# Substitutions in an antibody Fv against the exodeoxyribonuclease 7 small subunit

The starting design is an antibody Fv with no reliably predicted position on its target, the small subunit of bacterial exodeoxyribonuclease 7. All structures and binding effects described here are computed, not measured.

Target: MSEKKNEMTFEQAISSLEALVKTLESGELPLEDAMRQYEQGVKLAAYCSKKLNEAKLKIEELKQPHDEAGV

Starting design: VH: QVQLVQSGAEVKKPGASVKVSCKASGYTFTNFITHWVRQAPGQGLEWMGWIIIFKGKTNYAQKVQGRVTMTADTSTSTAYMDLRSLRSDDTAVYYCARGGITMPMSVWGQGTTVTVSS VL: DIVMTQTPLSLSVTPGQPASISCKSSQSLLNPIGLIGLYWYLQKPGQPPQLLIYEASYRKSGVPDRFSGSGSGTDFTLKISRVEAEDVGIYYCMQNLGWLPTFGQGTKVEIK

Folding the sequences together gives this model.
């Protein structure tokens, strides 16, 4: 429950990454500011990958007909 | 050089609408987010909303939801804020500001004074 | 909405002396990727606001190094190591967690 208060939805994460990439593509930021935004972009991309992997695992879990204790 | 130039002062009556323009220059307009912020006389800053220019997606503060529309014309690099059903407590200086996700509102326009009086 | 509370609301400072402004948020401003969504702005008399500090502690390019930001979680501080006449104005903290920015009330800094 406390995790969900600070979580970023996948769509929020993707939108944030898209907007950040657009800013970096502009080439209009001073180098130090651009490097900081690039660092955040890397973390944001990793977060998006994490959320995709979690969804994949949940889909695989739903394909199982019973829990492991009933095997 | 990066610059945001806003339209001139407006005097309006309650119930009217106002449309403030914000002309961007010196940067790739479509690659940034444009925010609108207002400041009532002697008061602090109040965020009104943003528009992601390349997508046309908007988000508005709850206090002005339903009365505000933010748009952009990419051919003229101009953002607009349209505030309807004006009330006396909408009297403020209205600012546009450019930013991104990690550095929001990094460059500001000069402000547009809107006075709502009967 | 995330509430931002600044203290003090007003400061009178002798030139050359330090100043410190506190900003507290109603919830943590740390997001899942480690970004701290806290920003500081200065509005000089008769001017639009200007960004000083982003992500709690990073100075925007061109901002003098006498300005520093610190803090994490819900407690943040802006320090001015030596206040100069050009530093007078109203300082605002702002949060941008979740794409719904909110500002603190502002702290007016004046020279004695």
């Amino acid at each position: 429950m406390s995790e969900k208060k600070n979580e970023m939805t996948f769509e929020q994460a993707i939108s944030s990454l898209e907007a950040l990439v657009k800013t970096l593509e502009s080439g209009e930021l001073p180098l130090e500011d651009a490097m900081r935004q690039y660092e955040q972009g890397v973390k944001l991309a990793a977060y998006c990958s994490k959320k995709l992997n979690e969804a994949k695992l949940k889909i695989e879990e739903l394909k199982q007909p019973h829990d492991e204790a009933g095997v | 050089q990066v610059q945001l130039v806003q339209s001139g002062a407006e005097v309006k009556k309650p119930g009217a609408s106002v449309k403030v323009s914000c002309k961007a220059s010196g940067y790739t307009f479509t690659n940034f987010i444009t925010h609108w912020v207002r400041q009532a006389p002697g008061q602090g800053l109040e965020w009104m909303g943003w528009i992601i220019i390349f997508k046309g997606k908007t988000n508005y503060a709850q206090k002005v939801q339903g009365r505000v529309t933010m748009t952009a014309d990419t051919s003229t690099s101009t953002a607009y804020m349209d505030l309807r059903s004006l009330r006396s407590d909408d009297t403020a200086v209205y600012y546009c500001a450019r930013g991104g996700i990690t550095m929001p509102m990094s460059v500001w326009g000069q402000g547009t004074t809107v006075t709502v009086s009967s | 909405d995330i509430v931002m509370t600044q203290t003090p609301l007003s400061l009178s400072v002798t030139p050359g002396q330090p100043a410190s402004i506190s900003c507290k948020s109603s919830q943590s401003l740390l997001n899942p990727i480690g970004l701290i969504g806290l920003y500081w702005y200065l509005q000089k008399p008769g001017q639009p606001p200007q960004l000083l500090i982003y992500e709690a502690s990073y100075r925007k390019s061109g901002v003098p190094d006498r300005f520093s930001g610190s803090g994490s979680g819900t407690d943040f501080t802006l320090k001015i190591s030596r206040v100069e006449a050009e530093d007078v104005g109203i300082y605002y903290c702002m949060q941008n967690l979740g794409w719904l920015p909110t500002f603190g009330q502002g702290t007016k800094v004046e020279i004695k």

The prefixes H: and L: mark the antibody's heavy and light chains, and unprefixed residues belong to the target. Numbering is sequential along each chain and follows no antibody scheme. Each mutant is built from and compared with the working design, the best so far.

## H:Phe54Asp and H:Ile101Ser

Polar residues replace H:Phe54 in CDR-H2 and H:Ile101 in CDR-H3, neither of which has assignable contacts. The mutant is expected to reduce affinity and is discarded. Its position is also uncertain, so contacts offer no explanation.

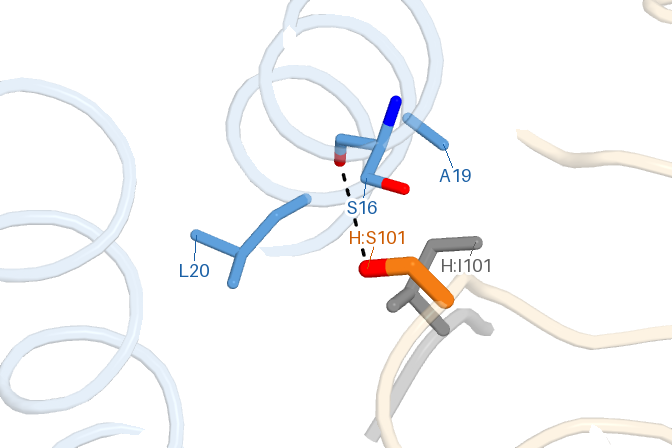
H:Ile101Ser, with the old side chain in gray, the new one in orange, and target Ser16, Ala19 and Leu20 in blue. Dashes in these pictures mark polar contacts in a single prediction; the text follows the consensus of the predictions, so the two can differ.

## H:Asn31Ala and H:Gly100Ala

Alanine replaces H:Asn31 in CDR-H1 and H:Gly100 in CDR-H3, both without defined partners. This pair is expected to enhance affinity, and the mutant becomes the working design. The Fv now docks clearly: the H:Ala31 backbone hydrogen-bonds with Thr23, including its backbone, while H:Ala100 grazes Thr23 and Gln37. Alanine permits fewer backbone conformations than either original residue and may steady the loops, though neither substitution can be credited alone.

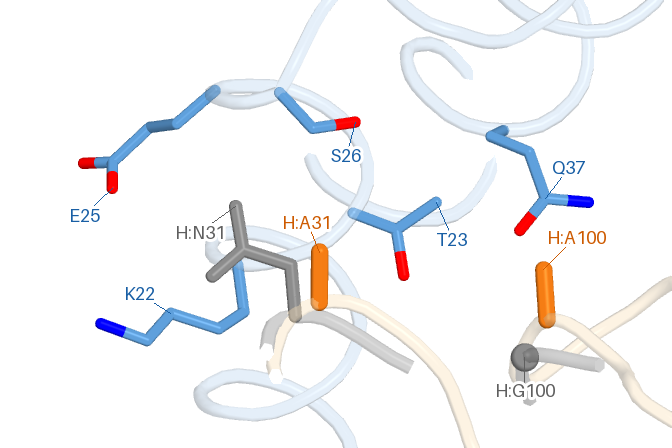
H:Asn31Ala and H:Gly100Ala with target Lys22, Thr23, Ser26 and Gln37.

## H:Thr28His and H:Phe32Lys

These CDR-H1 substitutions replace H:Thr28, which hydrogen-bonds to Glu28, and H:Phe32, which rests against Thr23, Glu28 and Leu29. They are expected to reduce affinity sharply and are dropped. The docking becomes uncertain, perhaps because a charged lysine poorly replaces a ring lying against Leu29, although the histidine may contribute.

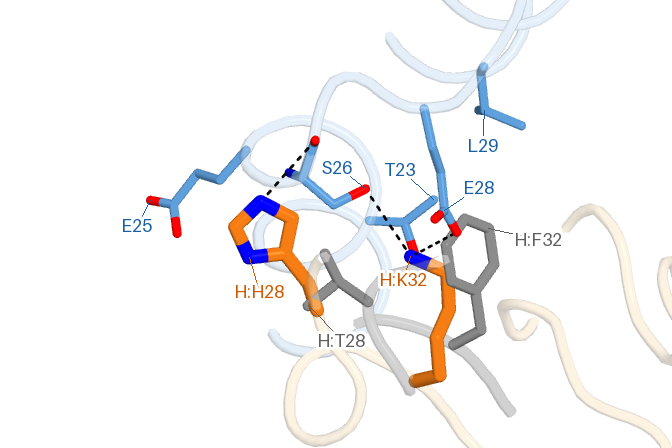
H:Phe32Lys and H:Thr28His with target Thr23, Glu28 and Leu29.

## H:Ala31Pro and H:Lys55Thr

Proline replaces H:Ala31, the backbone partner of Thr23, and threonine replaces H:Lys55, which forms a salt bridge from CDR-H2 to Glu18. A large reduction in affinity is expected, so neither is kept. No reliable complex emerges. Proline lacks an amide hydrogen and may distort the bonded backbone, while threonine cannot supply the charge that complements Glu18.

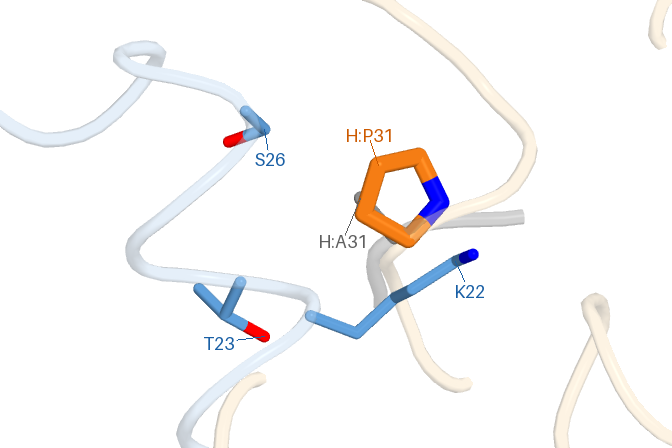
H:Ala31Pro with target Lys22, Thr23 and Ser26.

## L:Gln27Leu and L:Leu35Met

In CDR-L1, leucine replaces L:Gln27, which brushes Asn6, and methionine replaces L:Leu35, which lies against Gln40. Affinity is expected to stay about the same, and the working design stands. Both new residues reproduce the old contacts, which probably explains the tolerance.

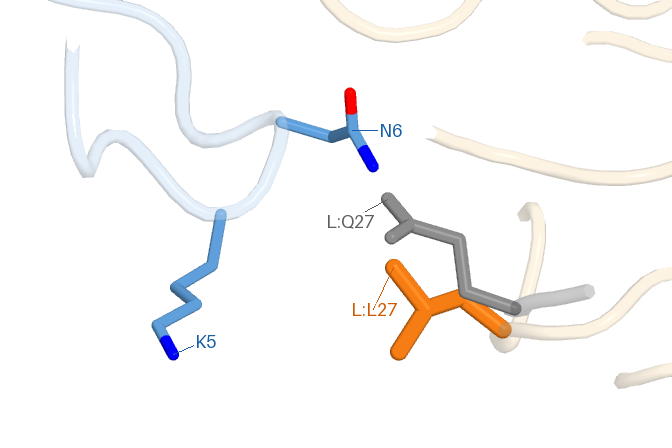
L:Gln27Leu with target Lys5 and Asn6.

## H:Thr28Arg and L:Ile33Tyr

H:Thr28, bonded to Glu28, becomes arginine, while L:Ile33 of CDR-L1, nestled against Lys43, Leu44 and Tyr47, becomes tyrosine. Little change in affinity is expected, and the mutant is set aside. Arginine keeps only the backbone bond to Glu28, and tyrosine adds Met8 to the existing partners. Hydrogen bonds to Asn6 and Asp33 appear elsewhere, but L:Trp99 loses packing against Ser16, so gains and losses may cancel.

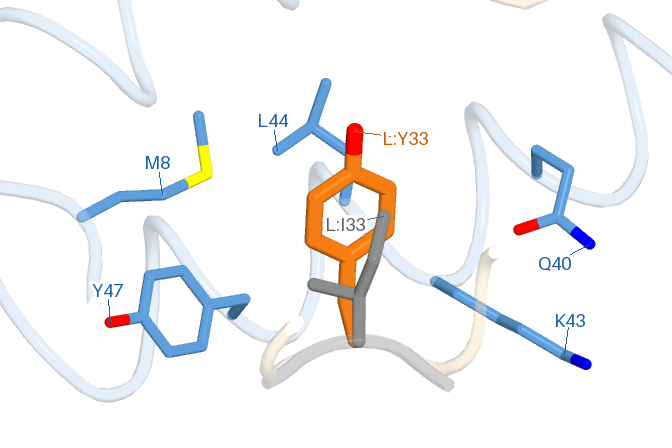
L:Ile33Tyr with target Met8, Lys43, Leu44 and Tyr47.

## H:Tyr27Arg and L:Ser61Lys

Basic residues replace H:Tyr27 of CDR-H1, which skims Glu28, and L:Ser61 of CDR-L2, which contacts Pro30. The pair is expected to leave affinity essentially unchanged and is not adopted. Lysine still meets Pro30, whereas the new arginine finds no lasting partner. H:Arg98 gains a salt bridge to Glu28, possibly offsetting backbone hydrogen bonds lost in CDR-H1.

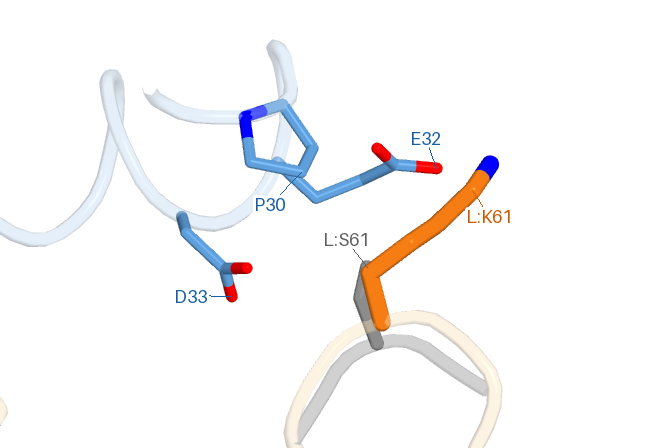
L:Ser61Lys with target Pro30, Glu32 and Asp33.

## H:Ala100Gly and L:Pro32Asp

H:Ala100, lightly touching Thr23 and Gln37, reverts to glycine, and aspartate replaces L:Pro32 of CDR-L1, which sits against Asn6, Glu7, Met8 and Tyr47. Reduced affinity is expected, and the mutant is rejected. Aspartate hydrogen-bonds to Tyr47 and the Met8 backbone but gives up packing against Asn6 and Met8, while glycine makes no stable contact. Looser loops, or an acid beside Glu7, may outweigh the new bonds.

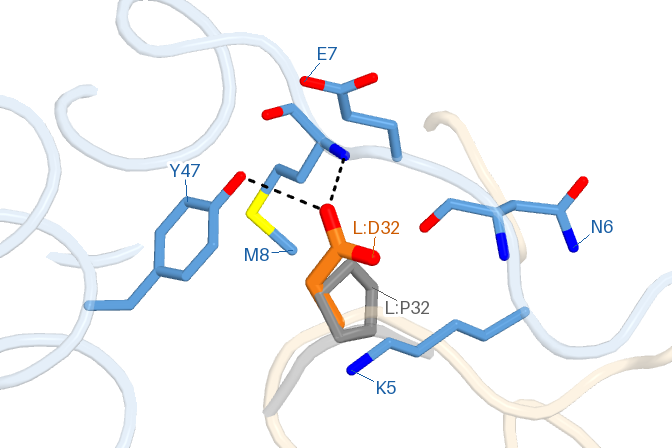
L:Pro32Asp with target Asn6, Glu7, Met8 and Tyr47.

## L:Glu55Asn and L:Tyr58Glu

Both substitutions affect CDR-L2 partners of Arg36. L:Glu55 forms a salt bridge with it and also contacts Gln40, while L:Tyr58 lies against the arginine and hydrogen-bonds to it. The mutant is expected to reduce affinity greatly and is discarded. Its docking is unresolved, suggesting that a relocated acid cannot replace the original arrangement of charge and ring.

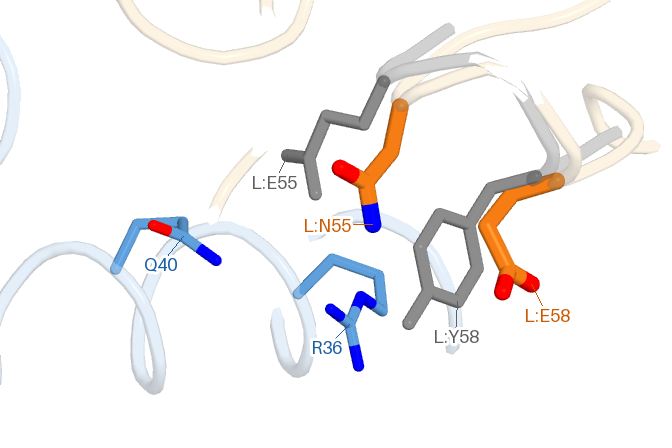
L:Glu55Asn and L:Tyr58Glu, overlaid on the working design's pose, with target Arg36 and Gln40.

## H:Phe32Ile and L:Tyr58Asp

Isoleucine replaces the H:Phe32 ring beside Thr23, Glu28 and Leu29, and aspartate replaces the L:Tyr58 ring beside Arg36. Affinity is expected to fall steeply, so both rings stay. The mutant has no dependable placement. Broad aromatic surfaces may matter at either site or both.

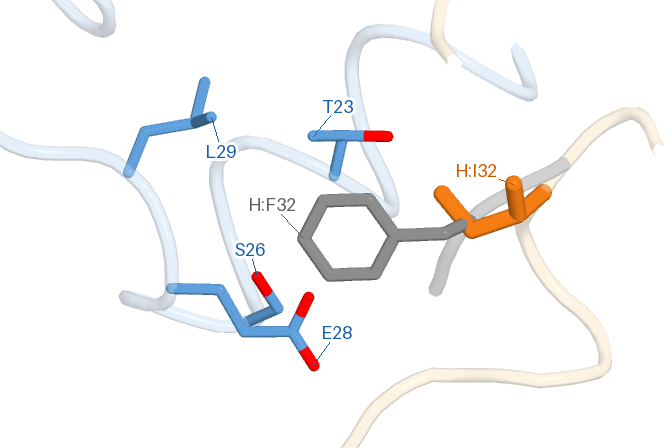
H:Phe32Ile with target Thr23, Ser26, Glu28 and Leu29.

## H:Phe32His and L:Leu30Asn

H:Phe32, against the same patch, becomes histidine, and L:Leu30 of CDR-L1, in marginal contact with Asn6, becomes asparagine. These changes are expected to reduce affinity severely and are not retained. The docking is again undefined. Every mutant lacking H:Phe32 fares badly, which points to a need for a nonpolar ring, though each carries a second substitution.

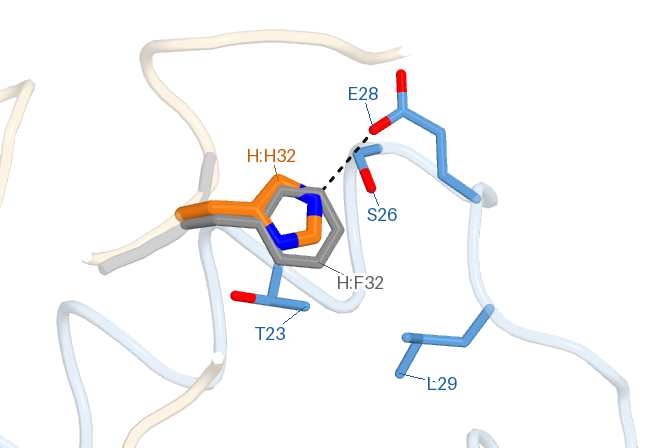
H:Phe32His with target Thr23, Ser26, Glu28 and Leu29.

## H:Ile101Val and L:Leu30Val

Valine replaces both H:Ile101, which contacts Ser16 and Leu20, and L:Leu30, at the edge of Asn6. Enhanced affinity is expected, and both substitutions are carried forward. H:Val101 adds Ala19 to its partners, L:Val30 remains peripheral, and the L:Ser28 backbone gains a hydrogen bond to Asn6. The shorter H:Val101 may fit the helix more closely, although the benefit could also come from CDR-L1.

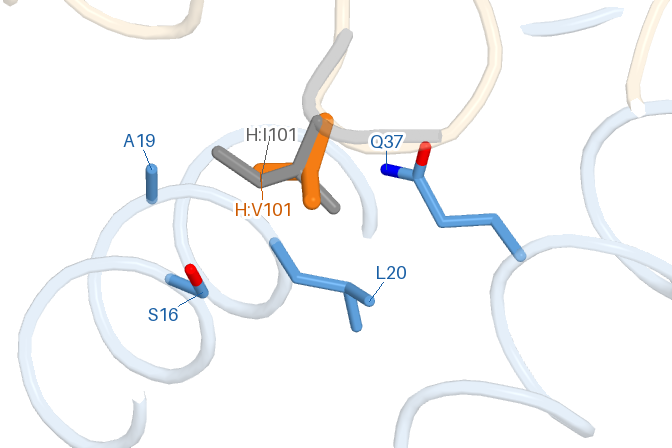
H:Ile101Val with target Ser16, Ala19, Leu20 and Gln37.

## L:Ser28Lys and L:Asn31Ser

In CDR-L1, lysine replaces L:Ser28, whose backbone bonds to Asn6, and serine replaces L:Asn31, which touches Met8. No appreciable shift in affinity is expected, and the working design stays. The backbone bond survives the side-chain change, while the Met8 contact disappears and so seems to contribute little.

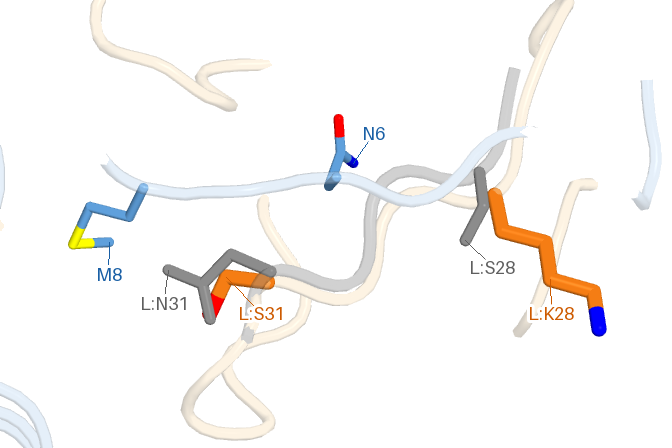
L:Ser28Lys and L:Asn31Ser with target Asn6 and Met8.

## L:Leu35Ala and L:Lys60Leu

L:Leu35, against Gln40, shrinks to alanine, and L:Lys60 of CDR-L2, just reaching Asp33, becomes leucine. The mutant is expected to enhance affinity and becomes the working design. Both new residues touch those partners only faintly, but in CDR-H3, H:Thr102 now packs against Gln37 and H:Met103 against Leu29. The benefit may therefore be indirect, through a small resettling of the Fv.

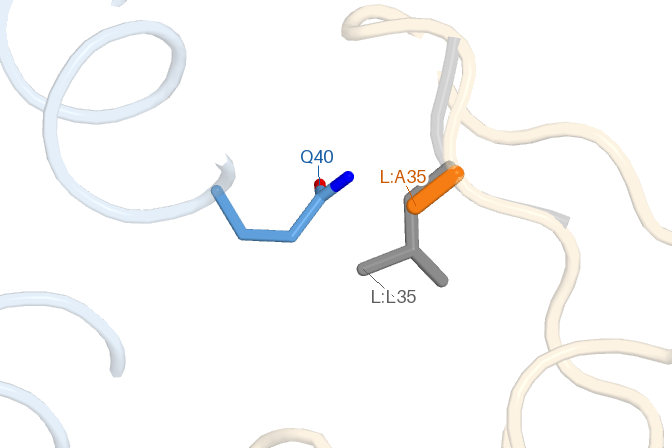
L:Leu35Ala with target Gln40.

## H:Phe54Arg and L:Tyr54Thr

Arginine replaces H:Phe54, which lies across Glu18 and Lys22. Threonine replaces the framework residue L:Tyr54, which hydrogen-bonds to Asp33 and rests against it and Arg36. Affinity is expected to be greatly reduced, and neither is kept. Arginine preserves the packing and adds a salt bridge to Glu18, but threonine loses hold of the target, and H:Ala31 loses its bond to the Thr23 backbone. These losses probably outweigh the new charge pair.

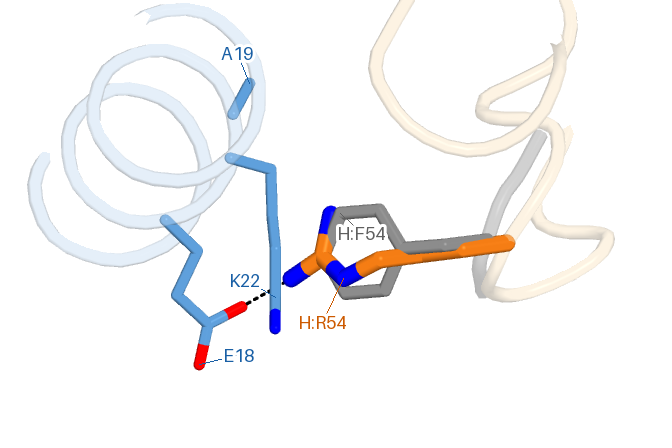
H:Phe54Arg with target Glu18, Ala19 and Lys22.

## H:Met103Ile and L:Trp99Glu

H:Met103, touching Leu29 and Asp33, becomes isoleucine, and L:Trp99 of CDR-L3, packed and hydrogen-bonded to Ser16, becomes glutamate. Together they are expected to enhance affinity, and both join the working design. Isoleucine retains only Asp33, while glutamate contacts and hydrogen-bonds to Gln12. A polar side chain may suit this polar stretch of helix better than a bulky indole, but the contacts do not clearly explain the gain.

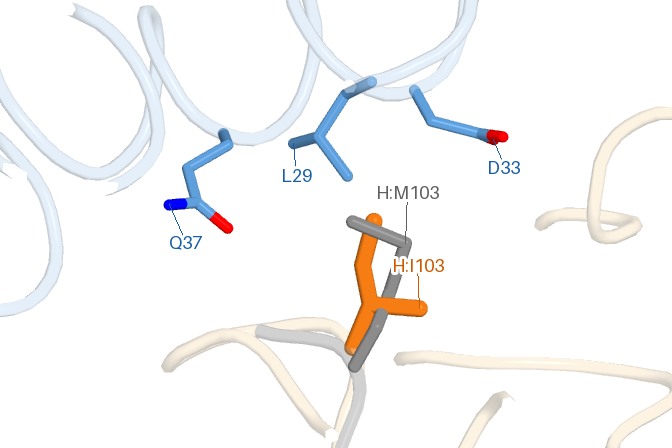
H:Met103Ile with target Leu29, Asp33 and Gln37.

## H:Ile103Val and L:Tyr54Asp

Valine replaces H:Ile103 beside Asp33, and aspartate replaces L:Tyr54, the partner of Asp33 and Arg36. This mutant is expected to reduce affinity and is dropped. Valine keeps its contact. Aspartate forms a salt bridge with Arg36 but sits close to Asp33, and hydrogen bonds from L:Tyr58 and L:Ser61 disappear. Repulsion between the acids and loss of the ring are plausible causes.

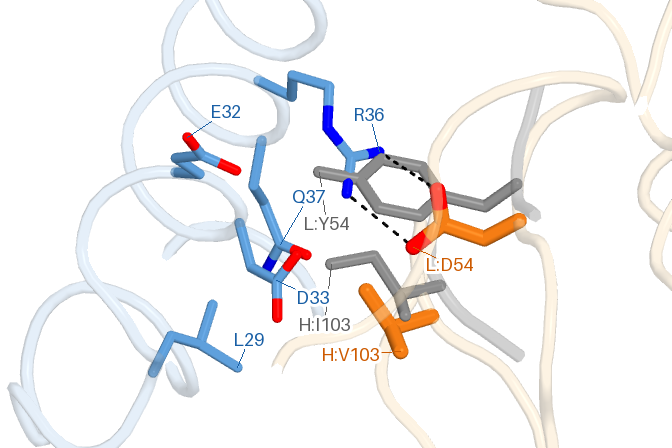
L:Tyr54Asp and H:Ile103Val with target Leu29, Asp33 and Arg36.

## H:Phe54Asn and L:Tyr58Thr

Small polar residues replace H:Phe54, against Glu18 and Lys22, and L:Tyr58, against Arg36. The expected effect is reduced affinity, so the working design is unchanged. Asparagine contacts only Lys22, threonine scarcely reaches Arg36, and the salt bridge from H:Lys55 to Glu18 is lost. The shorter side chains probably cannot cover these long charged residues as the rings do.

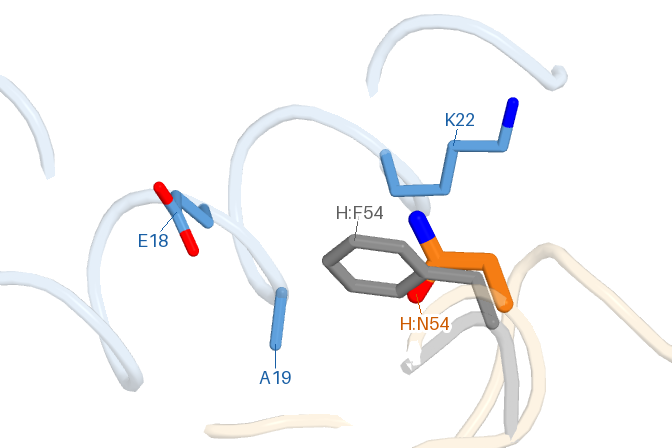
H:Phe54Asn with target Glu18, Ala19 and Lys22.

## The final design

The best design carries H:Asn31Ala, H:Gly100Ala, H:Ile101Val, H:Met103Ile, L:Leu30Val, L:Leu35Ala, L:Lys60Leu and L:Trp99Glu. Together they are expected to enhance affinity greatly over the start, and the interface is predicted with confidence.

Final design: VH: QVQLVQSGAEVKKPGASVKVSCKASGYTFTAFITHWVRQAPGQGLEWMGWIIIFKGKTNYAQKVQGRVTMTADTSTSTAYMDLRSLRSDDTAVYYCARGAVTIPMSVWGQGTTVTVSS VL: DIVMTQTPLSLSVTPGQPASISCKSSQSLVNPIGAIGLYWYLQKPGQPPQLLIYEASYRLSGVPDRFSGSGSGTDFTLKISRVEAEDVGIYYCMQNLGELPTFGQGTKVEIK

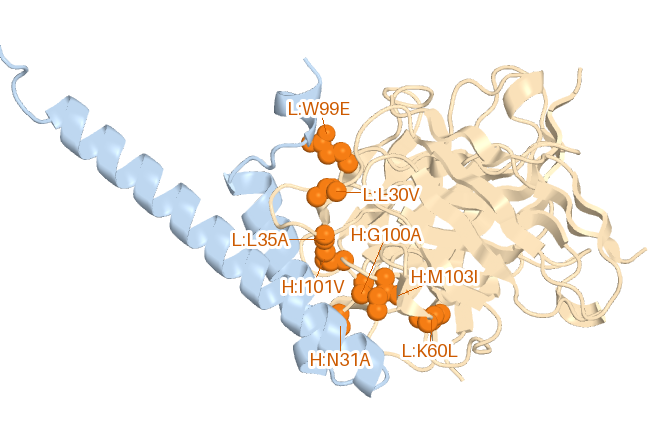
The final complex, with the target in pale blue, the binder in pale orange and side chains that differ from the start as orange spheres.

## What this target wants from a binder

Around Thr23, Glu28 and Leu29, the predictions favor alanine at H:31 and H:100, backbone hydrogen bonds from CDR-H1, and phenylalanine at H:32. Along the preceding helix, they favor the compact nonpolar H:Val101 against Ala19 and Leu20, the H:Phe54 ring and positive H:Lys55 beside Glu18, and polar L:Glu99 at Gln12. Asp33 and Arg36 are best served by tyrosines at L:54 and L:58 with an acid at L:55, while L:Pro32 and L:Ile33 supply nonpolar packing near Tyr47.

The predictions tolerate the changes tried at L:27, L:28 and L:31. They disfavor proline at H:31 and the replacement of H:Phe32, H:Phe54, L:Tyr54 or L:Tyr58 with smaller or charged residues, even where a salt bridge results. Because all substitutions are tested in pairs, these preferences at single positions remain inferences.